# A nanobody against a Bacillaceae flagellar protein

A histidine on a helix of this flagellar protein sits amid the nanobody's footprint, with an aspartate one turn away. All structures and binding effects described here are computed, not measured.

Target: MSQRNIDIAPQTWDKIAHKAIEANKMGVTEALFITANAALIVSTENNKVITVMDRDEATSQIFTKINGTIIIDK

Starting nanobody: QVQLQESGGGLVQAGGSLRLSCAASGSTSSIDSMGWYRQAPGKQRELLASINSGGSTDYADSVKDRFTISRDNAKNTVYLQINSLKPEDTAVYYCNSLTYGSEIFWTDYWGQGTQVTVSS

This is the structural model for those sequences.
Amino acid sequence: MSQRNIDIAPQTWDKIAHKAIEANKMGVTEALFITANAALIVSTENNKVITVMDRDEATSQIFTKINGTIIIDK
Amino acid sequence: QVQLQESGGGLVQAGGSLRLSCAASGSTSSIDSMGWYRQAPGKQRELLASINSGGSTDYADSVKDRFTISRDNAKNTVYLQINSLKPEDTAVYYCNSLTYGSEIFWTDYWGQGTQVTVSS
């Protein structure tokens, strides 16, 4: 899966990291984040982004390992 | 490498206000973002607000009309002003910091929390 040339604003990274922490406290271990221009697979256990893709790329994917979804309005 | 100490909690009457502080020490130049969370008994810890090194802020919808996060860089301190307090705001309030190692990895540090109790 290609993750090249996806621009995520610094404040959106902050939202992703803080929401991943919150989600982990709720028992999420791997989350799908949907932002305005990207979809991300995040390990909330390991504090790590696994995959980044743009929204068009994301429409062709099937996400089988996530146990949480977070939608970020930007 | 980063140590955080919350203060400013206490007992307050409903409708009142408190200003919480989070003083950072240690490797403070490495801090990329700081956040405030709270956890009520029997509930899960929830994110309330965050502020990054560039000054950009974000708020949970449930609190954005009553809570304000701000920063004093000279003191390495982040504040949470909590207004119009309700008994439902009773919780331990936690500060954390994030340090990004790369765009795909972060490390978080936590304070010990400060209790806020809102009496009716």

Numbering is sequential along each chain, without an antibody numbering scheme. The binder's CDR loops and framework meet the helix around target His18 and Asp14, and CDR3 also reaches the strand carrying target Asn47, Lys48 and Val49. Every swap is in the binder, and each variant is compared with the baseline, the best design so far.

## CDR3 along the helix and strand

Q: In CDR3, Leu98 rests against target Ala17 and His18, while Glu103 has no lasting contact. Hypothetically, would p.Leu98Ser/p.Glu103Val make binding worse or better?

A: Far worse, in prediction, and no reliable pose emerges. Serine may leave a gap where leucine covered the helix, but the swaps cannot be judged separately.

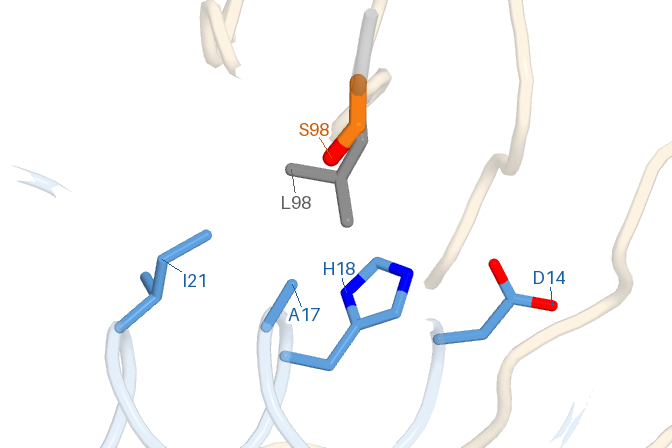
The p.Leu98Ser swap, overlaid on the baseline pose near target Ala17 and His18, with the old side chain gray, the new one orange and target residues blue. Here and below, any dashes link polar atoms that lie close in one sampled model; a bond that most other predictions lack is treated as absent in the text.

Q: Phe105 in CDR3 only grazes target Asn46 and Asn47. At a best estimate, does p.Phe105Asn strengthen, weaken or preserve binding?

A: It strengthens it, by this estimate, and becomes the baseline. Asn105 lies against target Lys48. A small polar side chain probably suits this polar edge better than a mostly unused aromatic ring.

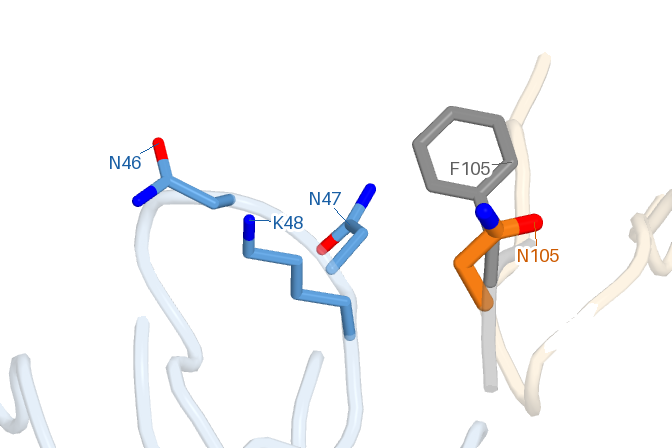
The p.Phe105Asn swap beside target Asn46, Asn47 and Lys48.

Q: In CDR3, Tyr100 hydrogen-bonds to target Asp14, and Asp108 touches Ile21 and hydrogen-bonds to Asn47. Does p.Tyr100Trp/p.Asp108Arg give better predicted affinity than the baseline?

A: No, much poorer, with no dependable pose. Tryptophan lacks tyrosine's hydroxyl and arginine reverses a charge, so either could disrupt the hydrogen bonding.

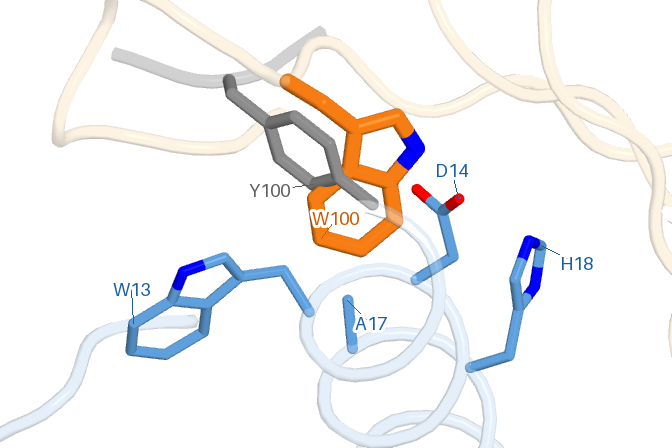
The p.Tyr100Trp swap, overlaid on the baseline pose near target Trp13, Asp14 and Ala17.

Q: Asn105 leans on target Lys48. Is p.Asn105Ser a good or bad idea for binding?

A: Neither, really. Predicted binding holds steady, and Asn105 stays. Serine keeps the Lys48 contact, suggesting that the amide itself is dispensable.

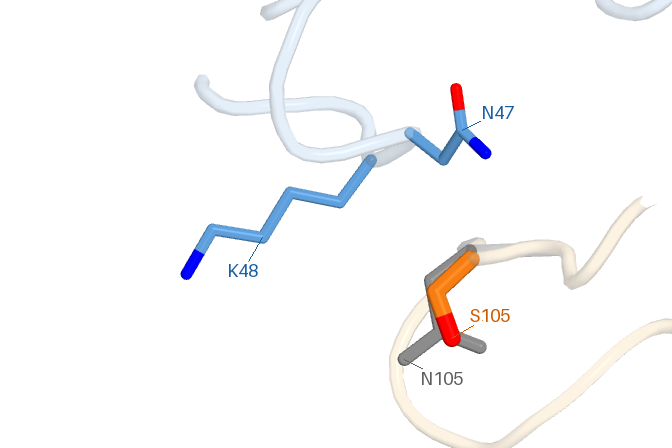
The p.Asn105Ser swap beside target Asn47 and Lys48.

## The flanks of the site

Q: Asp58 in CDR2 forms a salt bridge with target Lys15, while Thr99 in CDR3 has no stable contact. Is p.Asp58Asn/p.Thr99Arg an upgrade over the baseline?

A: Yes, a predicted upgrade, and both swaps carry forward. Asn58 still touches Lys15 and hydrogen-bonds to the side chain and backbone of target Gln11, plausibly because an amide can donate as well as accept. Binder Ser33 and Ser50 replace Asn52 as partners of Asp14. Arg99 finds no steady partner, though its contribution cannot be excluded.

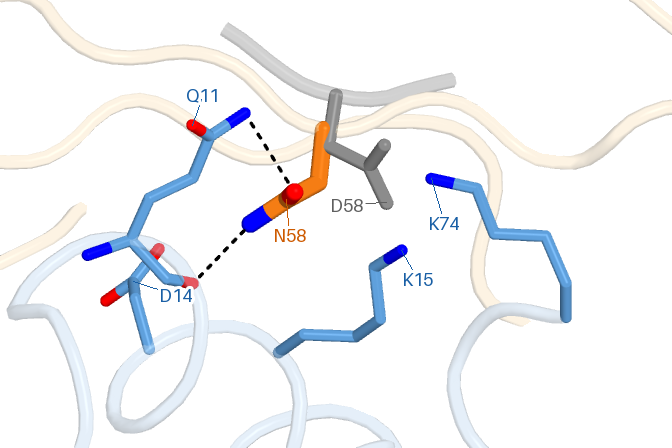
The p.Asp58Asn swap near target Gln11, Asp14 and Lys15.

Q: Asn58 now bonds to target Gln11, and Leu98 touches His18 and Ile21. Is p.Asn58Asp/p.Leu98Ile likely to make the binder stickier?

A: No, it is predicted to be less sticky. Asp58 regains the Lys15 salt bridge but loses Gln11, while Ile98 keeps leucine's contacts and adds Ala17. The lost hydrogen bonds may matter, or isoleucine's branching may fit less well.

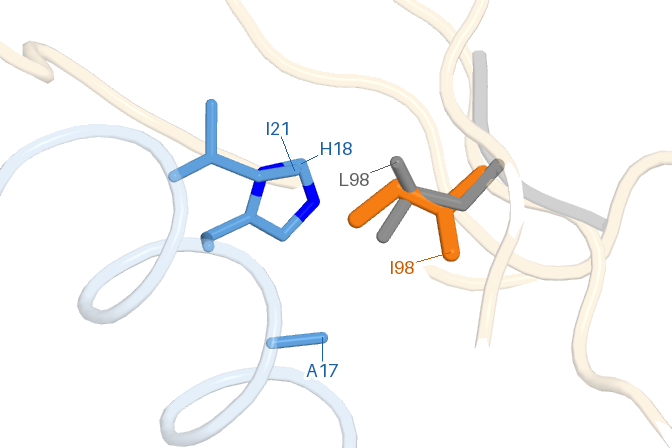
The p.Leu98Ile swap against target Ala17, His18 and Ile21.

Q: Ile104 in CDR3 touches target Trp13 and Val49 and pairs its backbone with Val49. Would p.Ile104Leu make binding worse or better?

A: Better, as modelled, making this the new baseline. Leu104 keeps those contacts and also reaches target Gln3, although binder Trp106 loses a backbone hydrogen bond to Asn47. Branching farther from the backbone probably fits this largely hydrophobic patch better.

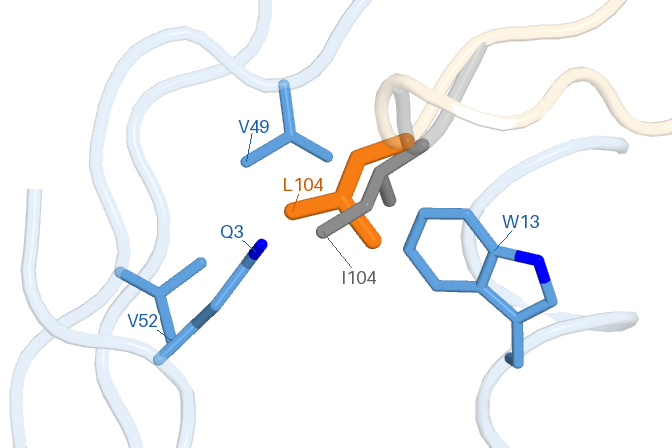
The p.Ile104Leu swap among target Gln3, Trp13, Val49 and Val52.

## Around target Asp14 and His18

Q: Ser33 in CDR1 hydrogen-bonds to target Asp14 and His18. Would you estimate that p.Ser33Lys strengthens, weakens or preserves binding?

A: It weakens it greatly, by this estimate, leaving no trustworthy pose. Lysine could in principle pair with Asp14, but it is probably too long for the space serine occupies.

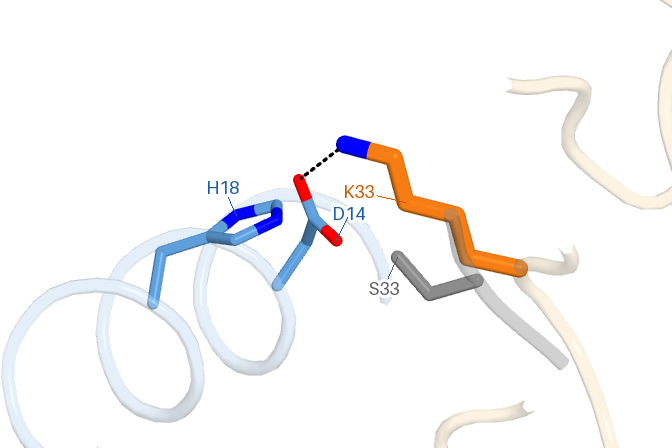
The p.Ser33Lys swap near target Asp14 and His18.

Q: Ile51 in CDR2 just brushes target Asp14, while Tyr100 hydrogen-bonds to it and lies against Trp13 and Ala17. Does p.Ile51Ala/p.Tyr100Lys improve affinity over the baseline?

A: No, predicted affinity is poorer. Ala51 remains marginal, and Lys100 keeps only Trp13, forming no salt bridge with Asp14. Losing the ring and hydroxyl is a plausible cause, though shrinking Ile51 could also unsettle CDR2.

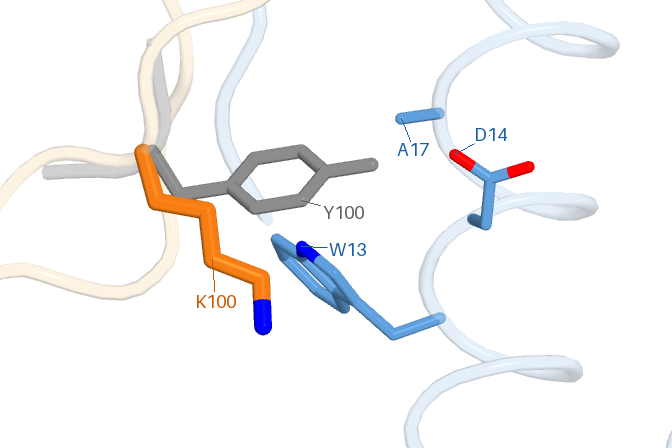
The p.Tyr100Lys swap near target Trp13, Asp14 and Ala17.

Q: Ser50 in CDR2 hydrogen-bonds to target Asp14 and touches His18. Is p.Ser50Ala a good idea or a bad one?

A: Neither. Computed binding is about level, and the baseline stands. Alanine keeps the His18 contact without the hydrogen bond, which therefore seems to contribute little.

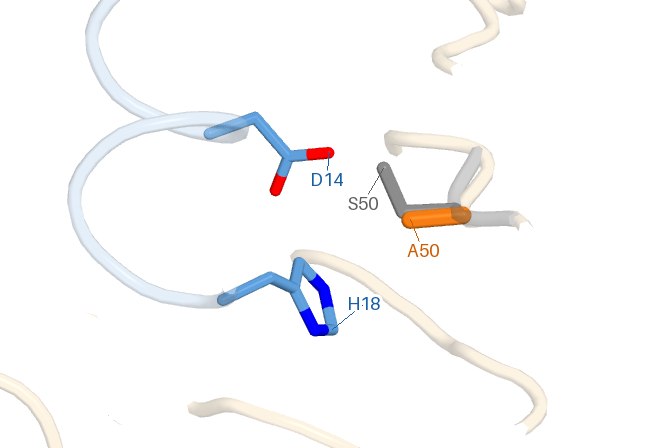
The p.Ser50Ala swap beside target Asp14 and His18.

## CDR3 at the strand

Q: Asn105 still sits against target Lys48. Is p.Asn105Phe, which restores the starting residue, an upgrade?

A: No, it is a predicted downgrade, even though Phe105 touches Lys48 and binder Trp106 recovers its backbone bond to Asn47. The contacts do not explain the loss, but it agrees with a preference for small polar residues here.

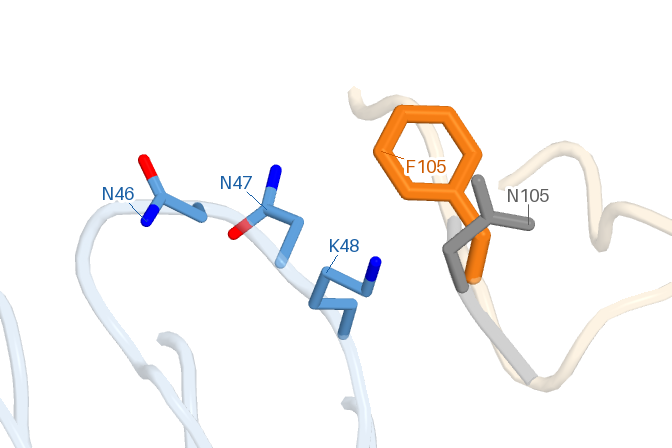
The p.Asn105Phe swap beside target Asn46, Asn47 and Lys48.

Q: Gly35 in CDR1 makes glancing contact with target His18, and Leu104 touches Gln3, Trp13 and Val49. Is p.Gly35Asp/p.Leu104Phe likely to be stickier?

A: No, it is expected to be far less sticky. Phe104 trades Gln3 for target Ile8. Asp35 hydrogen-bonds to His18, but binder Ser33 loses its bonds to Asp14 and His18, and Tyr37 its bond to the His18 backbone. Crowding at position 35 is a likely cause, though Phe104 may contribute.

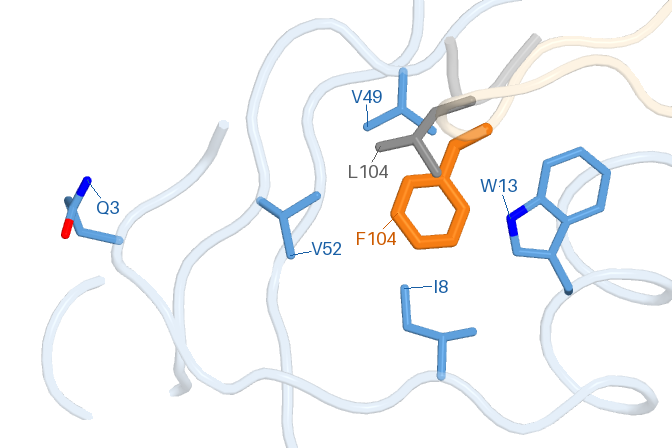
The p.Leu104Phe swap near target Gln3, Ile8, Trp13 and Val49.

## The surface facing target His18

Q: Ser33 links target Asp14 and His18 through hydrogen bonds. Would p.Ser33Ala make binding worse or better?

A: Worse, in prediction. Alanine only skims both residues, and binder Ser50 also loses its bond to Asp14, although Asn52 gains one. Taken with the lysine result, this suggests that position 33 needs both small size and a hydroxyl.

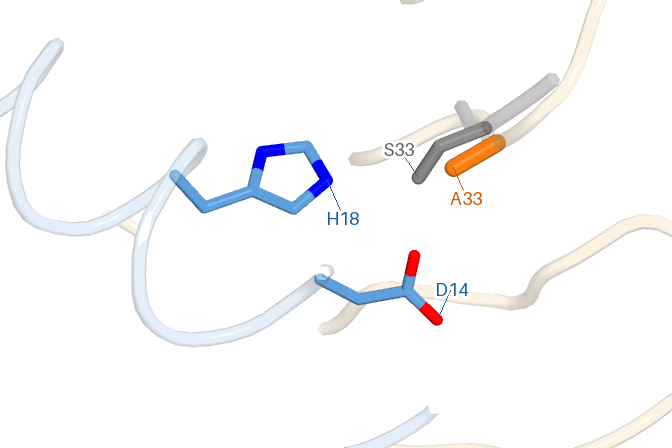
The p.Ser33Ala swap near target Asp14 and His18.

Q: Gly35 has only slight contact with target His18. At a best estimate, does p.Gly35His strengthen, weaken or preserve binding?

A: It weakens it sharply, by this estimate. His35 hydrogen-bonds to His18, but binder Ser33 loses its bond to that residue, and Tyr37 loses both the His18 backbone bond and its Ile21 contact. As with aspartate, the added side chain seems to take up room that His18 needs.

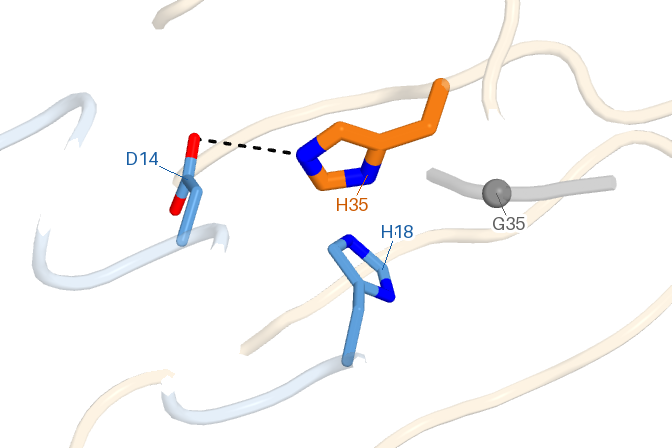
The p.Gly35His swap near target Asp14 and His18.

Q: Leu98 covers target His18 and Ile21. Does p.Leu98Asn give better affinity than the baseline?

A: No, predicted affinity is far poorer, and no credible pose is found. Asparagine is close to leucine in size, so the likely problem is a polar group in a spot suited to hydrocarbon. The earlier serine variant fits that reading.

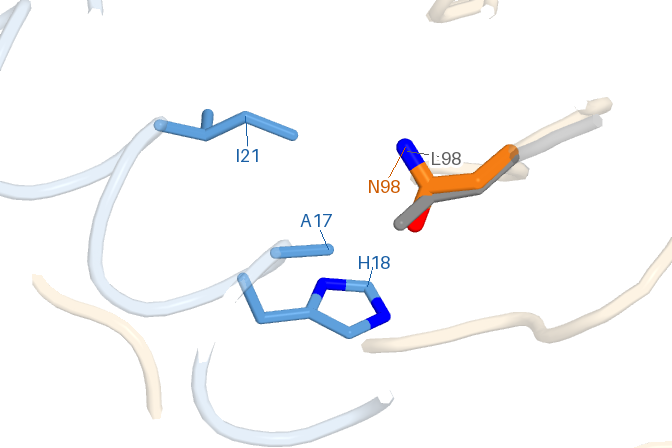
The p.Leu98Asn swap, overlaid on the baseline pose near target Ala17, His18 and Ile21.

Q: Ser50 adjoins target His18 and bonds to Asp14. Is p.Ser50Asp a good or bad idea for binding?

A: Neither. Modelled binding barely moves, and Ser50 stays. Asp50 keeps the His18 contact but sits near the like charge of Asp14, which exchanges its bond with binder Ser33 for one with Asn52. That rearrangement may absorb the repulsion.

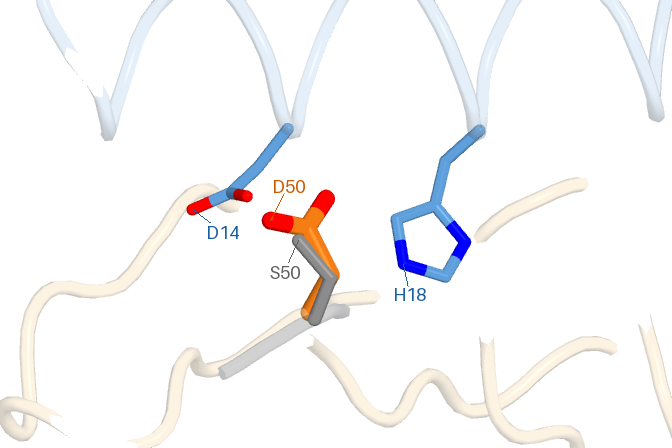
The p.Ser50Asp swap beside target Asp14 and His18.

## Target Gln11 and Lys48

Q: Ser56 in CDR2 touches target Gln11, and Asn105 touches Lys48. Is p.Ser56Arg/p.Asn105Ile an upgrade over the baseline?

A: No, it is a large predicted downgrade. Both new residues keep their partners, so the contacts offer no explanation. A hydrophobic residue at 105 may be unfavorable, as phenylalanine was, but Arg56 could equally be responsible.

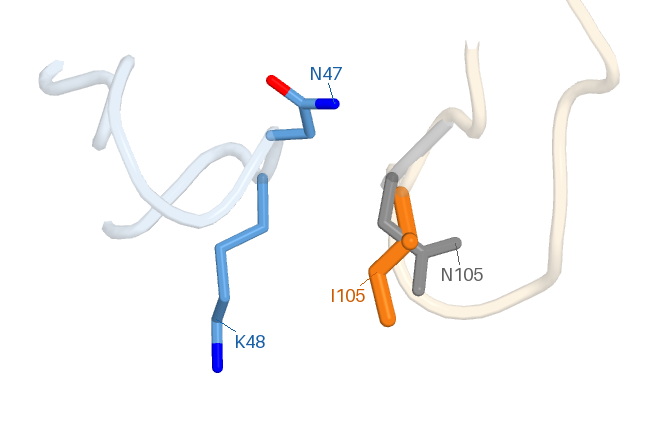
The p.Asn105Ile swap beside target Asn47 and Lys48.

Q: Asn58 bonds to target Gln11 and touches Lys15, while Asn105 rests on Lys48. Is p.Asn58Asp/p.Asn105Phe likely to make the binder stickier?

A: No, it is computed to be much less sticky. Phe105 keeps Lys48, while Asp58 again trades Gln11 for the Lys15 salt bridge, and binder Ser33 and Ser50 lose their bonds to Asp14. The drop exceeds that of p.Asn105Phe alone, suggesting that Asp58 carries its own cost.

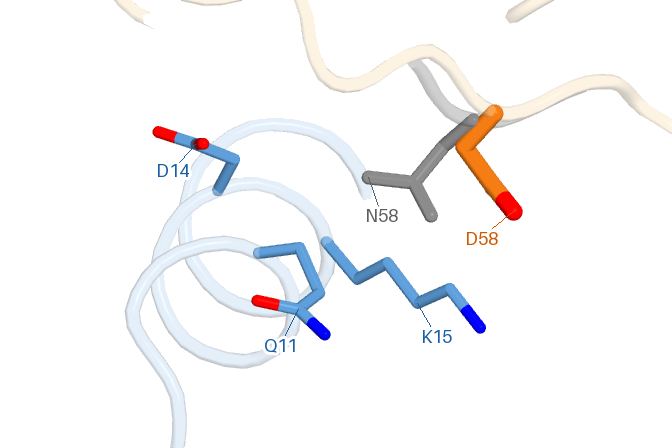
The p.Asn58Asp swap near target Gln11, Asp14 and Lys15.

## What this target wants from a binder

The best design carries p.Asp58Asn/p.Thr99Arg/p.Ile104Leu/p.Phe105Asn. It is predicted to bind far better than the starting nanobody, with a confidently modelled interface.

Final nanobody: QVQLQESGGGLVQAGGSLRLSCAASGSTSSIDSMGWYRQAPGKQRELLASINSGGSTNYADSVKDRFTISRDNAKNTVYLQINSLKPEDTAVYYCNSLRYGSELNWTDYWGQGTQVTVSS

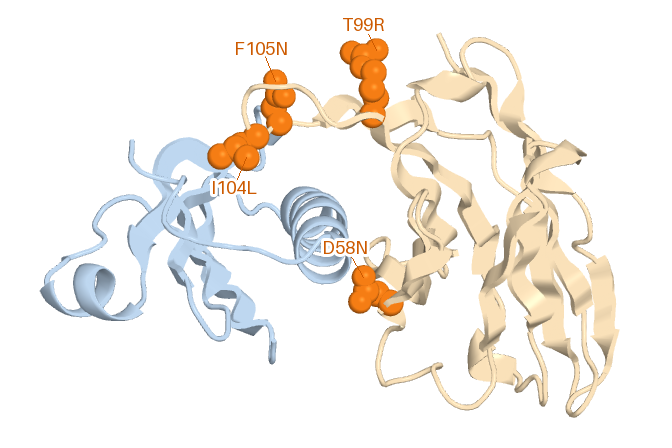
The whole final complex, with the target pale blue, the binder pale orange and side chains that differ from the start as orange spheres.

Around target His18 and Asp14, the predictions favor a close fit: a small hydroxyl side chain at binder position 33, glycine at 35 and hydrophobic leucine at 98. Tyr100 appears worth keeping, although it was only changed alongside other residues. Position 50 accepts serine, alanine or aspartate.

On the flanks, they favor leucine at 104 against target Trp13 and Val49, and asparagine or serine at 105 beside Lys48. Neutral asparagine at 58, bonding to Gln11, appears preferable to aspartate, though that swap was never made alone. Binder Trp106 spans the helix and strand, and framework Tyr37 and Leu47 meet the helix, but none was varied.

The predictions argue against bulk at 33 or 35, polar residues at 98 and phenylalanine at 105. They also discourage adding a salt bridge or hydrogen bond at the expense of the existing network around Gln11, Asp14 and His18.